# A helical minibinder against a cupin domain-containing protein

Target, a cupin domain-containing protein, possibly a single domain of it: MIPPRLPSRGHLVTTQESSATVPRGSQRAGAVVARNFVGWPEEVLRDFHENAYNFNVGQRIVSETDHVRVWEIRLDPGQRLHAHRHVLDYFWTAVTAGRSRQHEDDGTTREVDYAVGDSRHFHFLPGEYLLHDLENIGLSPLIFVTVEHKTHPGRMNHHNR

Starting binder, 63 residues: MSKYFSDEEAEEIVALVRELAQEVGGRDEEEAREEALEMLKGFRKSGLSFEEALDDARRLFRR

Folding the sequences together gives this model.
């Protein structure tokens, strides 16, 4: 039984601000298209179980420093990135336009449209996480650069050494 | 430099996660042990360093 993973939802869902700033960017929240695991294939359910603690939030690390880890995600039409858990603050930038479907560990399904250059930032309070997958439901390759902000253990946590 | 943590380091990670799962997560002893082992498996599969694994565990359970 793993009950605490359910109560902590640390993502942009709670943000309800309207901005007067004229190009806010093409940040989109996406639309909920299903709830309560409706329409989830058995393989997706199994994927979330097996990958509950998969911290690889992209397919390939393309750059890494003490402060950031930069990932590429590249999905051909119909390809799906396995369930993965975000625990670090991060953002993504869409390299391509396209459309995705995402399942979330609470049984929600969202669909998101992207324009080139769209970016979205995620900030997590202690105990918050996002566990989701990502499927390209568009007609062309869907590509992201995803940047995780690393903790700075050498600056603030000397007893880690 | 090793990309993986040693058996001794893995034991430290498991001990931390068990403690946090009980103190913050409300788990009993058996649940905490099982979650710690699953989380350790995830840290190894993701290729995290010892320091990164500790930091992620603390972020997941921080009070």
């Amino acid at each position: 039984m793993i009950p605490p993973r359910l109560p902590s939802r640390g993502h942009l869902v709670t943000t309800q601000e309207s901005s007067a700033t004229v190009p806010r960017g093409s940040q989109r929240a996406g639309a909920v298209v299903a709830r309560n695991f409706v329409g989830w294939p058995e393989e997706v359910l199994r994927d979330f179980h097996e990958n509950a603690y998969n911290f690889n939030v992209g397919q390939r690390i393309v750059s890494e420093t003490d402060h950031v880890r930069v990932w590429e995600i590249r999905l051909d039409p119909g390809q799906r990135l396995h369930a993965h858990r975000h625990v670090l603050d991060y953002f993504w930038t869409a390299v391509t336009a396209g459309r995705s479907r995402q399942h979330e560990d609470d049984g929600t399904t969202r669909e998101v449209d992207y324009a080139v250059g769209d970016s979205r930032h995620f900030h997590f309070l202690p105990g918050e996480y996002l566990l989701h997958d990502l499927e390209n439901i568009g007609l062309s390759p869907l590509i992201f650069v995803t940047v995780e902000h690393k903790t700075h253990p050498g600056r603030m946590n000397h007893h880690n050494r | 430099m090793s990309k993986y943590f040693s058996d001794e380091e893995a034991e430290e990670i498991v001990a931390l996660v068990r403690e946090l799962a009980q103190e913050v997560g409300g788990r009993d002893e058996e649940e905490a042990r099982e979650e710690a082992l699953e989380m350790l498996k995830g840290f190894r599969k993701s290729g995290l360093s010892f320091e990164e694994a500790l930091d992620d565990a603390r972020r997941l359970f921080r009070r």

The site lay mostly in target loops, including the stretch from Y53 to N56, the pair V87 and L88, the turn around P126 and both ends of the chain, with R69 contributed by a strand. Nothing here was measured: every structure and every effect is a prediction.

The starting binder had no reliably predicted placement on the target. Each mutant was built on the running best and compared with it, and its substitutions were carried forward only if it improved on that design.

## The binder's loops and helix 2

The mutant R27M/K45N/R62G was computed to be strongly favorable and became the running best. The binder now adopted a defined pose, yet the new residues touched little. M27, in a loop, had no persistent target contact, N45 in helix 2 grazed target N56, and G62 in the tail brushed target P126 and G127. Removing three long, positively charged side chains may have eased the approach, but these light contacts did not explain so large a gain.

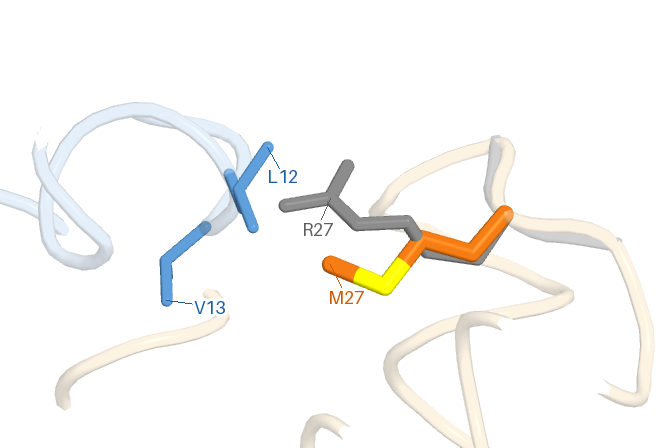
R27M near target L12 and V13, with the old binder overlaid on the new pose, the old side chain gray, the new one orange and target residues blue. Dashes in these pictures mark polar contacts in a single prediction; the description keeps to bonds found in a majority of the models.

F43L/L48F/E51D was computed to be strongly unfavorable. Binder F43 in helix 2 and L48 in the following loop had both rested against target F55, while E51 in helix 3 had no lasting contact. The mutant could no longer be placed with confidence. Exchanging the aromatic and aliphatic side chains preserved their hydrophobicity but probably altered the shape offered to the target ring.

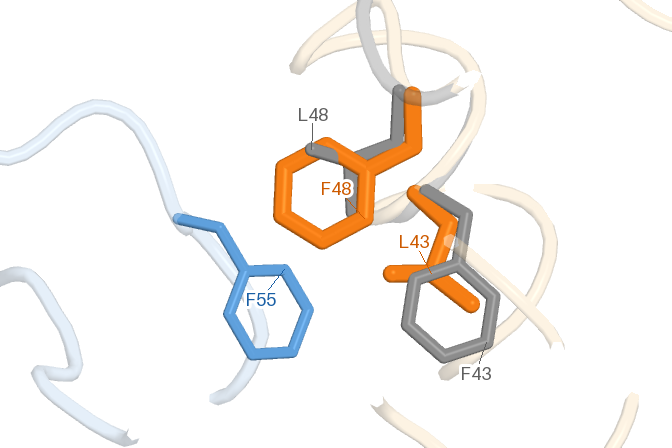
L48F and F43L beside target F55, with the mutant overlaid on the earlier pose.

For E38N/F61Y/R63K, the computed effect was also very unfavorable. Binder E38 in helix 2 had leaned on target Y53, F61 in helix 3 had lain against target V13, and the terminal R63 had just reached target P126. No dependable pose remained. Asparagine offers a ring less nonpolar surface than glutamate does, and tyrosine brings a hydroxyl to a nonpolar contact, so either could have contributed.

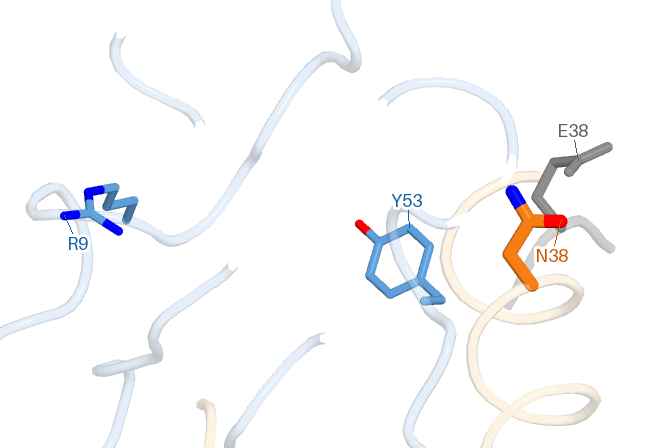
E38N with target R9 and Y53.

## Helices 2 and 3 along the target's aromatic loop

E38D/M39S/L60F was computed to be heavily unfavorable, and the pose again became uncertain. Binder E38 and M39 had both contacted target Y53, and both were replaced by shorter polar residues that are poorer helix formers. L60 in helix 3 had fitted against target F55, R85 and V87. The mutant plausibly left too little side chain at one contact and too much at the other.

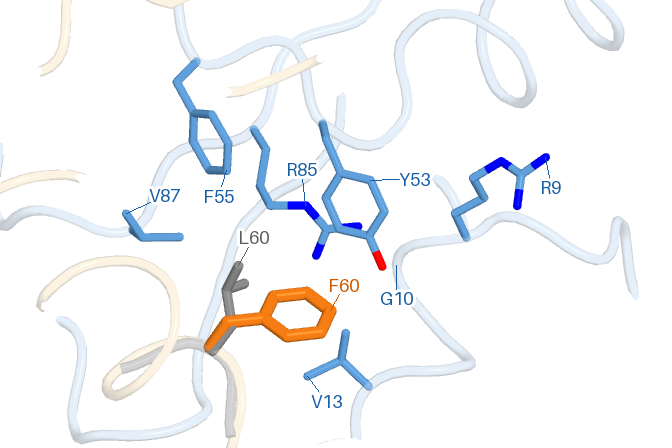
L60F among target residues including Y53, F55, R85 and V87, with the mutant overlaid on the earlier pose.

Pairing E52D with L60F gave another large, unfavorable computed change. Binder E52, in helix 3, had formed a salt bridge with target R69 while lying near the like-charged target E64. Aspartate kept the charge with less reach, but no trustworthy pose showed whether the bridge could survive. L60F had now accompanied two such losses, suggesting, without proving, that a ring fitted poorly there.

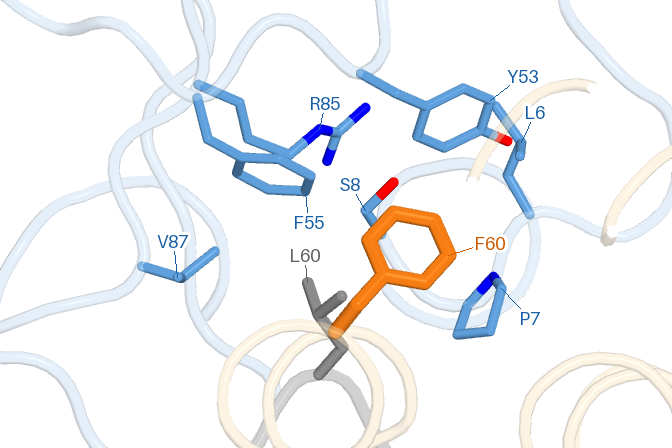
L60F with target residues including L6, Y53, F55, R85 and V87.

The triple mutant V24T/E35Q/F43L was computed to be markedly unfavorable and had no well-defined placement. Binder V24, in helix 1, had stayed clear of the target. E35, in helix 2, had both lain against target Y53 and hydrogen-bonded to it. Neutral glutamine is generally a weaker acceptor than a carboxylate, which might have mattered, although F43L altered a contact with target F55 at the same time.

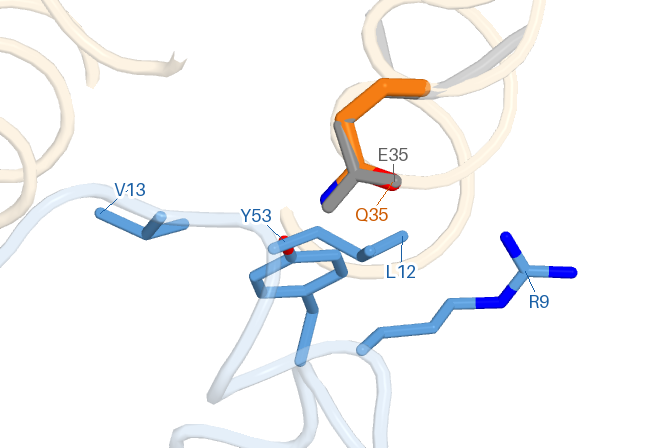
E35Q near target R9, L12, V13 and Y53, with the mutant overlaid on the earlier pose.

## Helix 3 and the binder's tail

Two charge reversals, E52R/R63E, were computed to be highly unfavorable, leaving the binder's position unresolved. In the earlier pose, an arginine at binder position 52 would have faced target R69, trading a salt bridge for repulsion that nearby target E64 might not offset. That seemed a likelier cause than the change to binder R63, which had only skimmed target P126.

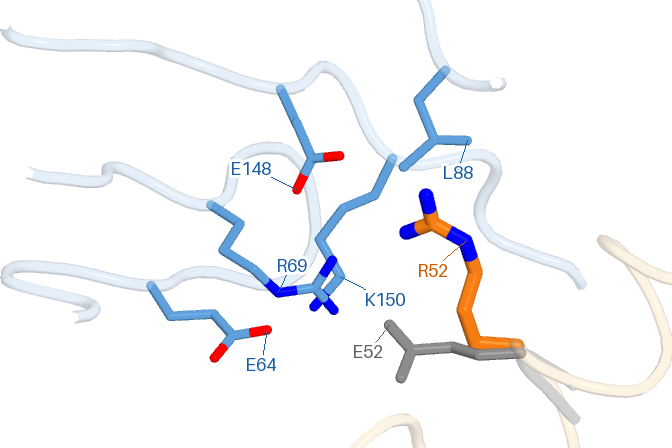
E52R among target E64, R69, L88, E148 and K150, with the mutant overlaid on the earlier pose.

With E51M/G62E, the computed outcome was strongly unfavorable too, and no credible pose emerged. Binder E51 had made no regular contact, whereas G62 had sat close to target P126 and G127. Glycine takes little room and allows backbone angles that other residues resist, so the tail may have needed its small size or its flexibility.

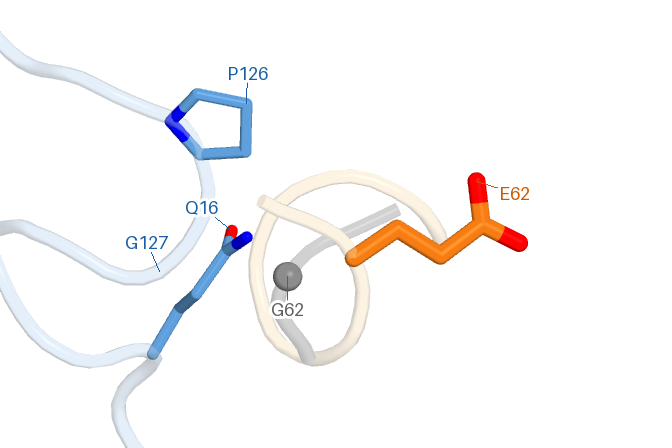
G62E beside target Q16, P126 and G127, with the mutant overlaid on the earlier pose.

E38L/G62I was computed to be unfavorable by a wide margin. Binder L38 still met target Y53, and I62 pressed against target P126, but the binder shifted and its L60 lost contact with target F55. A fuller contact at the tail may thus have displaced a more useful one. Glycine had now compared well with arginine, glutamate and isoleucine at position 62, though never as the only difference.

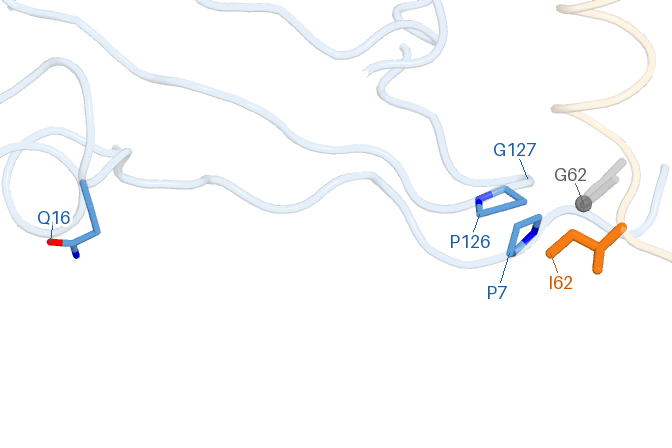
G62I with target P7, Q16, P126 and G127.

## Around target F55 and Y53

Y4N/L60I was computed to be favorable, and both substitutions passed into the running best. Neither tyrosine nor asparagine at binder position 4 made a sustained target contact. Where binder L60 had touched target F55, R85 and V87, I60 kept only F55, and the pose moved. The β-branched side chain may have allowed better seating, but its shorter reach across the site did not itself explain the gain, and an indirect effect of Y4N remained possible.

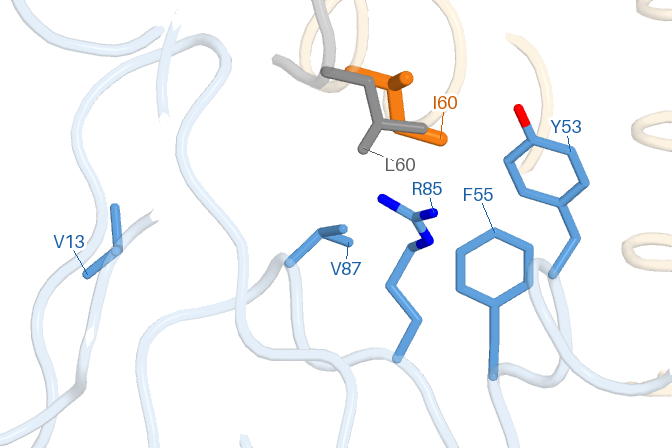
L60I among target V13, Y53, F55, R85 and V87.

The computed effect of S46A/L48F was unfavorable. Binder S46, near the end of helix 2, had touched target F55 and hydrogen-bonded to its backbone. Alanine kept the touch but lacked the hydroxyl for the bond. Binder F48 contacted target R69 as well as F55, and the pose shifted. The lost bond, the added bulk or both could have been responsible.

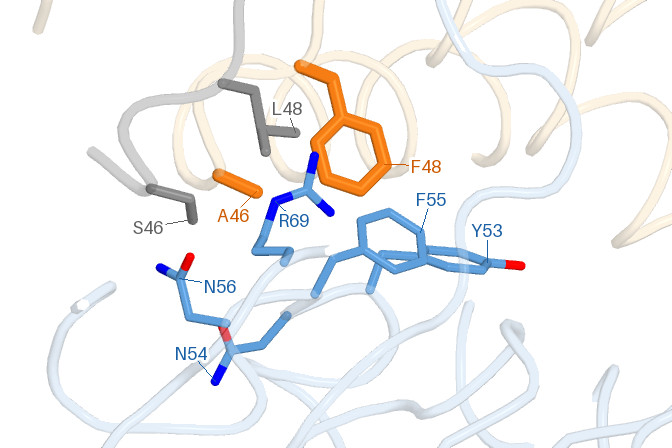
S46A and L48F with target Y53, N54, F55, N56 and R69.

L37Q/M39I, both in helix 2, was computed to be sharply unfavorable. Binder position 37 had no stable target contact before or after, and I39 lay against target Y53 as methionine had. Apart from a shift in pose, the contacts offered no explanation. Replacing leucine with polar glutamine may have disturbed the binder's own packing.

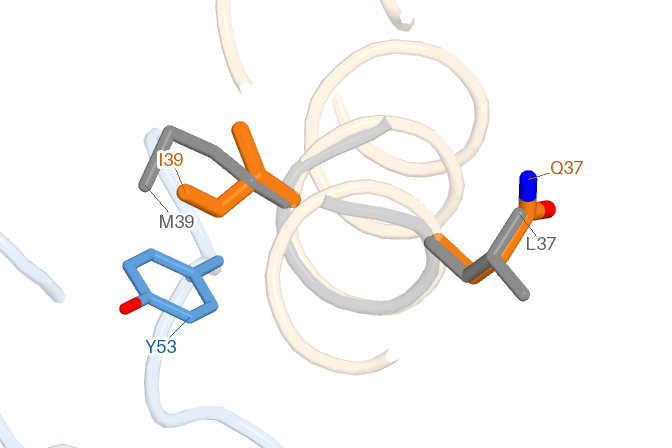
M39I and L37Q shown with target Y53.

For E38I/L48F, the computed change was large and unfavorable. Binder I38 retained the contact with target Y53, and F48 that with target F55, but the binder moved. Its E52 left both target R69 and E64, losing the salt bridge, and its D56 came away from target V87. A larger residue at position 48 could have nudged neighboring helix 3 out of place.

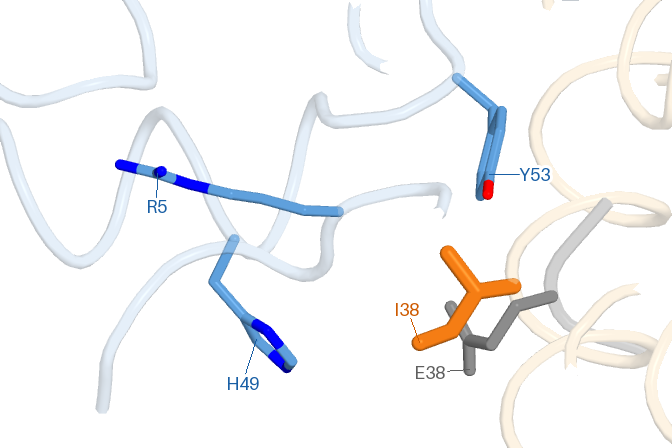
E38I near target R5, H49 and Y53.

The related E38I/L48F/R63E was likewise computed to be very unfavorable. The two hydrophobic residues kept their aromatic partners, and binder E63 grazed target P126 as arginine had. In the shifted pose, binder R59 gained a contact with target P126, and E52 moved away from target E64 without giving up its salt bridge. Binder D56 again lost target V87, so the salt bridge alone was evidently not enough to rescue this combination.

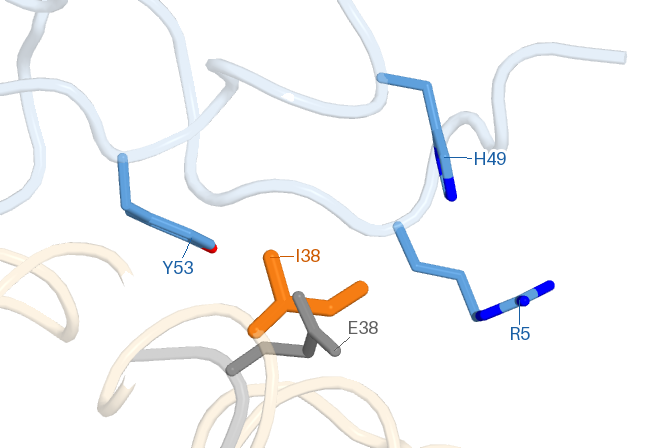
E38I in the triple mutant, with target R5, H49 and Y53.

## Target V87 and the neighboring aromatic contacts

E38I/D56I was computed to be favorable and was carried forward as the running best. Binder I38 lay against target Y53, as glutamate had. In helix 3, binder D56 had touched only target V87, whereas I56 reached both V87 and F55. Replacing a carboxylate, which is costly to strip of water, with a hydrocarbon between two nonpolar residues was a plausible source of the gain, although D56I was not tried alone. The result also pointed to L48F, more than E38I, as the difficulty in the two preceding mutants.

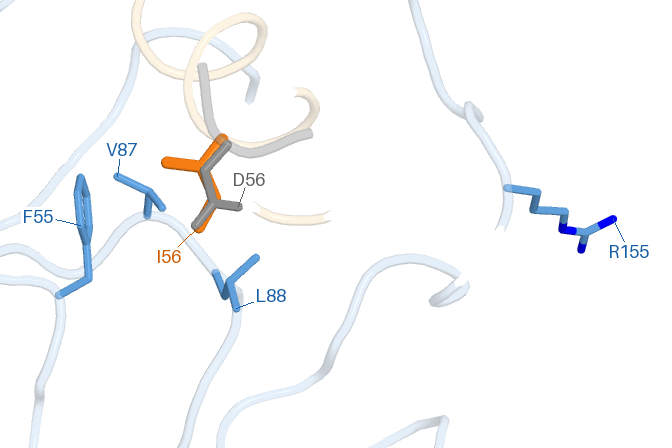
D56I among target F55, V87, L88 and R155.

V17I/M39I was computed to be essentially neutral and was not retained. Binder position 17, in helix 1, remained off the interface, and I39 preserved the contact with target Y53 despite a shift in pose. Isoleucine therefore seemed acceptable at position 39 in this background, which cast more suspicion on L37Q in the earlier pairing.

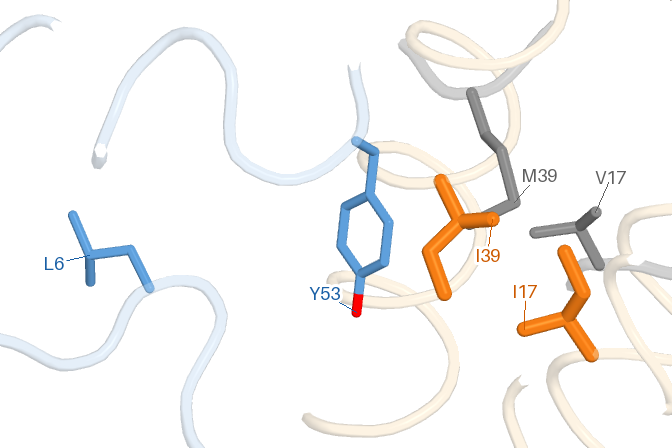
M39I and V17I shown with target L6 and Y53.

I38P/M39I was computed to be severely unfavorable. Both binder positions had contacted target Y53, and the mutant had no convincing pose. Since M39I had just been tolerated, proline was the likely cause. It lacks the backbone NH needed for helical hydrogen bonding and could have distorted helix 2 just where it met the tyrosine.

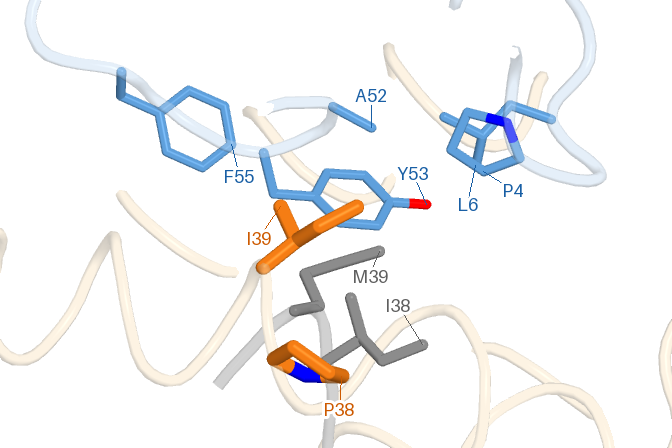
M39I and I38P near target P4, L6, A52, Y53 and F55, with the mutant overlaid on the earlier pose.

No appreciable change was computed for F43L/S46A, so the running best stood. Binder L43 still met target F55, but A46 lost the backbone hydrogen bond and only brushed target F55 and N56. The pose shifted, and binder L48 also parted from target F55. The contacts did not explain why these losses cost so little, though binder I56 may have supplied enough compensating packing. Neither the ring at position 43 nor the hydroxyl at 46 appeared essential here.

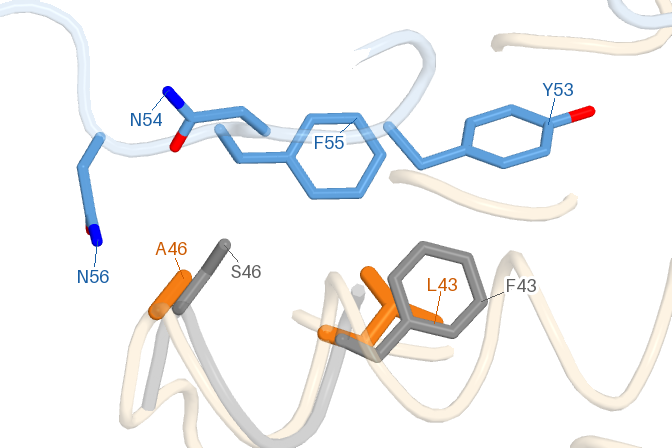
S46A and F43L beside target Y53, N54, F55 and N56.

M39I/L48F/R63E was computed to be unfavorable. Binder I39 and F48 stayed against target Y53 and F55, respectively. Binder R63 had lightly touched target P126, N160 and R161, whereas E63 reached only P126. Elsewhere, binder I56 gained target L88, while I60 lost target Y53. As in every other mutant containing L48F, the bulkier ring was a suspect, but its effect could not be separated from the rest.

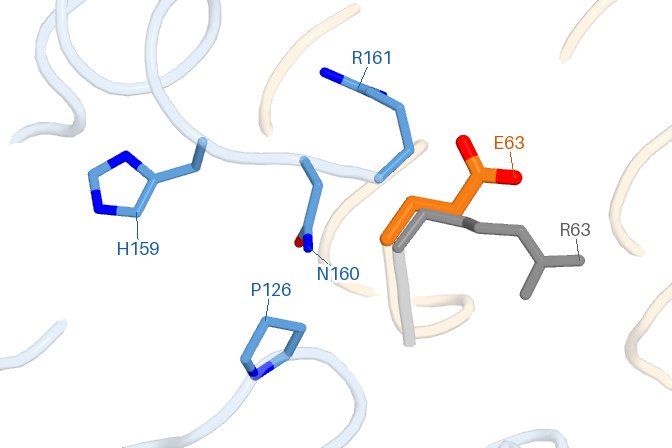
R63E with target P126, H159, N160 and R161.

## The whole interface

The best design overall was the one reached with E38I/D56I, which differed from the start by Y4N/R27M/E38I/K45N/D56I/L60I/R62G. It was computed to be far more favorable than the starting binder and had a confidently predicted interface.

Final binder: MSKNFSDEEAEEIVALVRELAQEVGGMDEEEAREEALIMLKGFRNSGLSFEEALDIARRIFGR

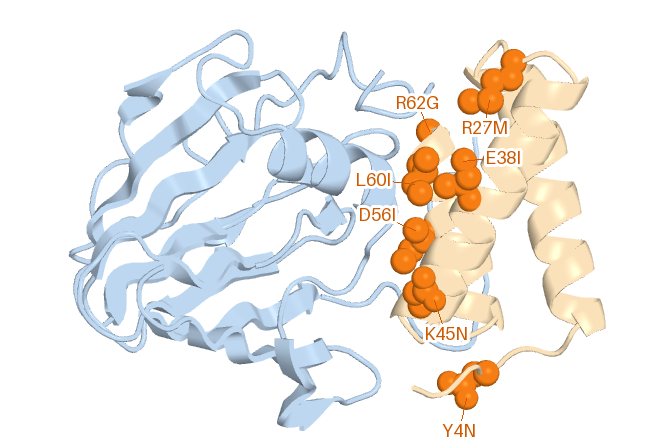
The final complex, with the target pale blue, the binder pale orange and side chains that differ from the start as orange spheres.

The predictions favored a hydrophobic surface fitted around two target rings. Target Y53 was met by binder I38, M39 and I60, with a hydrogen bond from E35. Target F55 was surrounded by binder F43, S46, L48, I56 and I60, with S46 bonding to its backbone and I56 extending to target V87. Isoleucine suited positions 38, 56 and 60, while I39, and L43 with A46, could be tolerated without gain.

Around this center, the predictions favored keeping glutamate at binder position 52 for its salt bridge to target R69, and glycine at 62 beside target P126. Other modelled contacts were present but never varied: binder R59 hydrogen-bonded to the backbone of target V87, F124 and G127, binder D55 hydrogen-bonded to target T151, and binder L54 rested on target M156. At the target's N-terminus, binder M27 met R5, and binder I60 and F61 met L6.

With the caution that substitutions always came in groups, the predictions argued against phenylalanine at binder positions 48 or 60, proline or short polar residues at 38 and 39, glutamine at 37, a shortened or reversed charge at 52, and larger residues at 62. They favored nonpolar side chains of the right shape over simply adding bulk.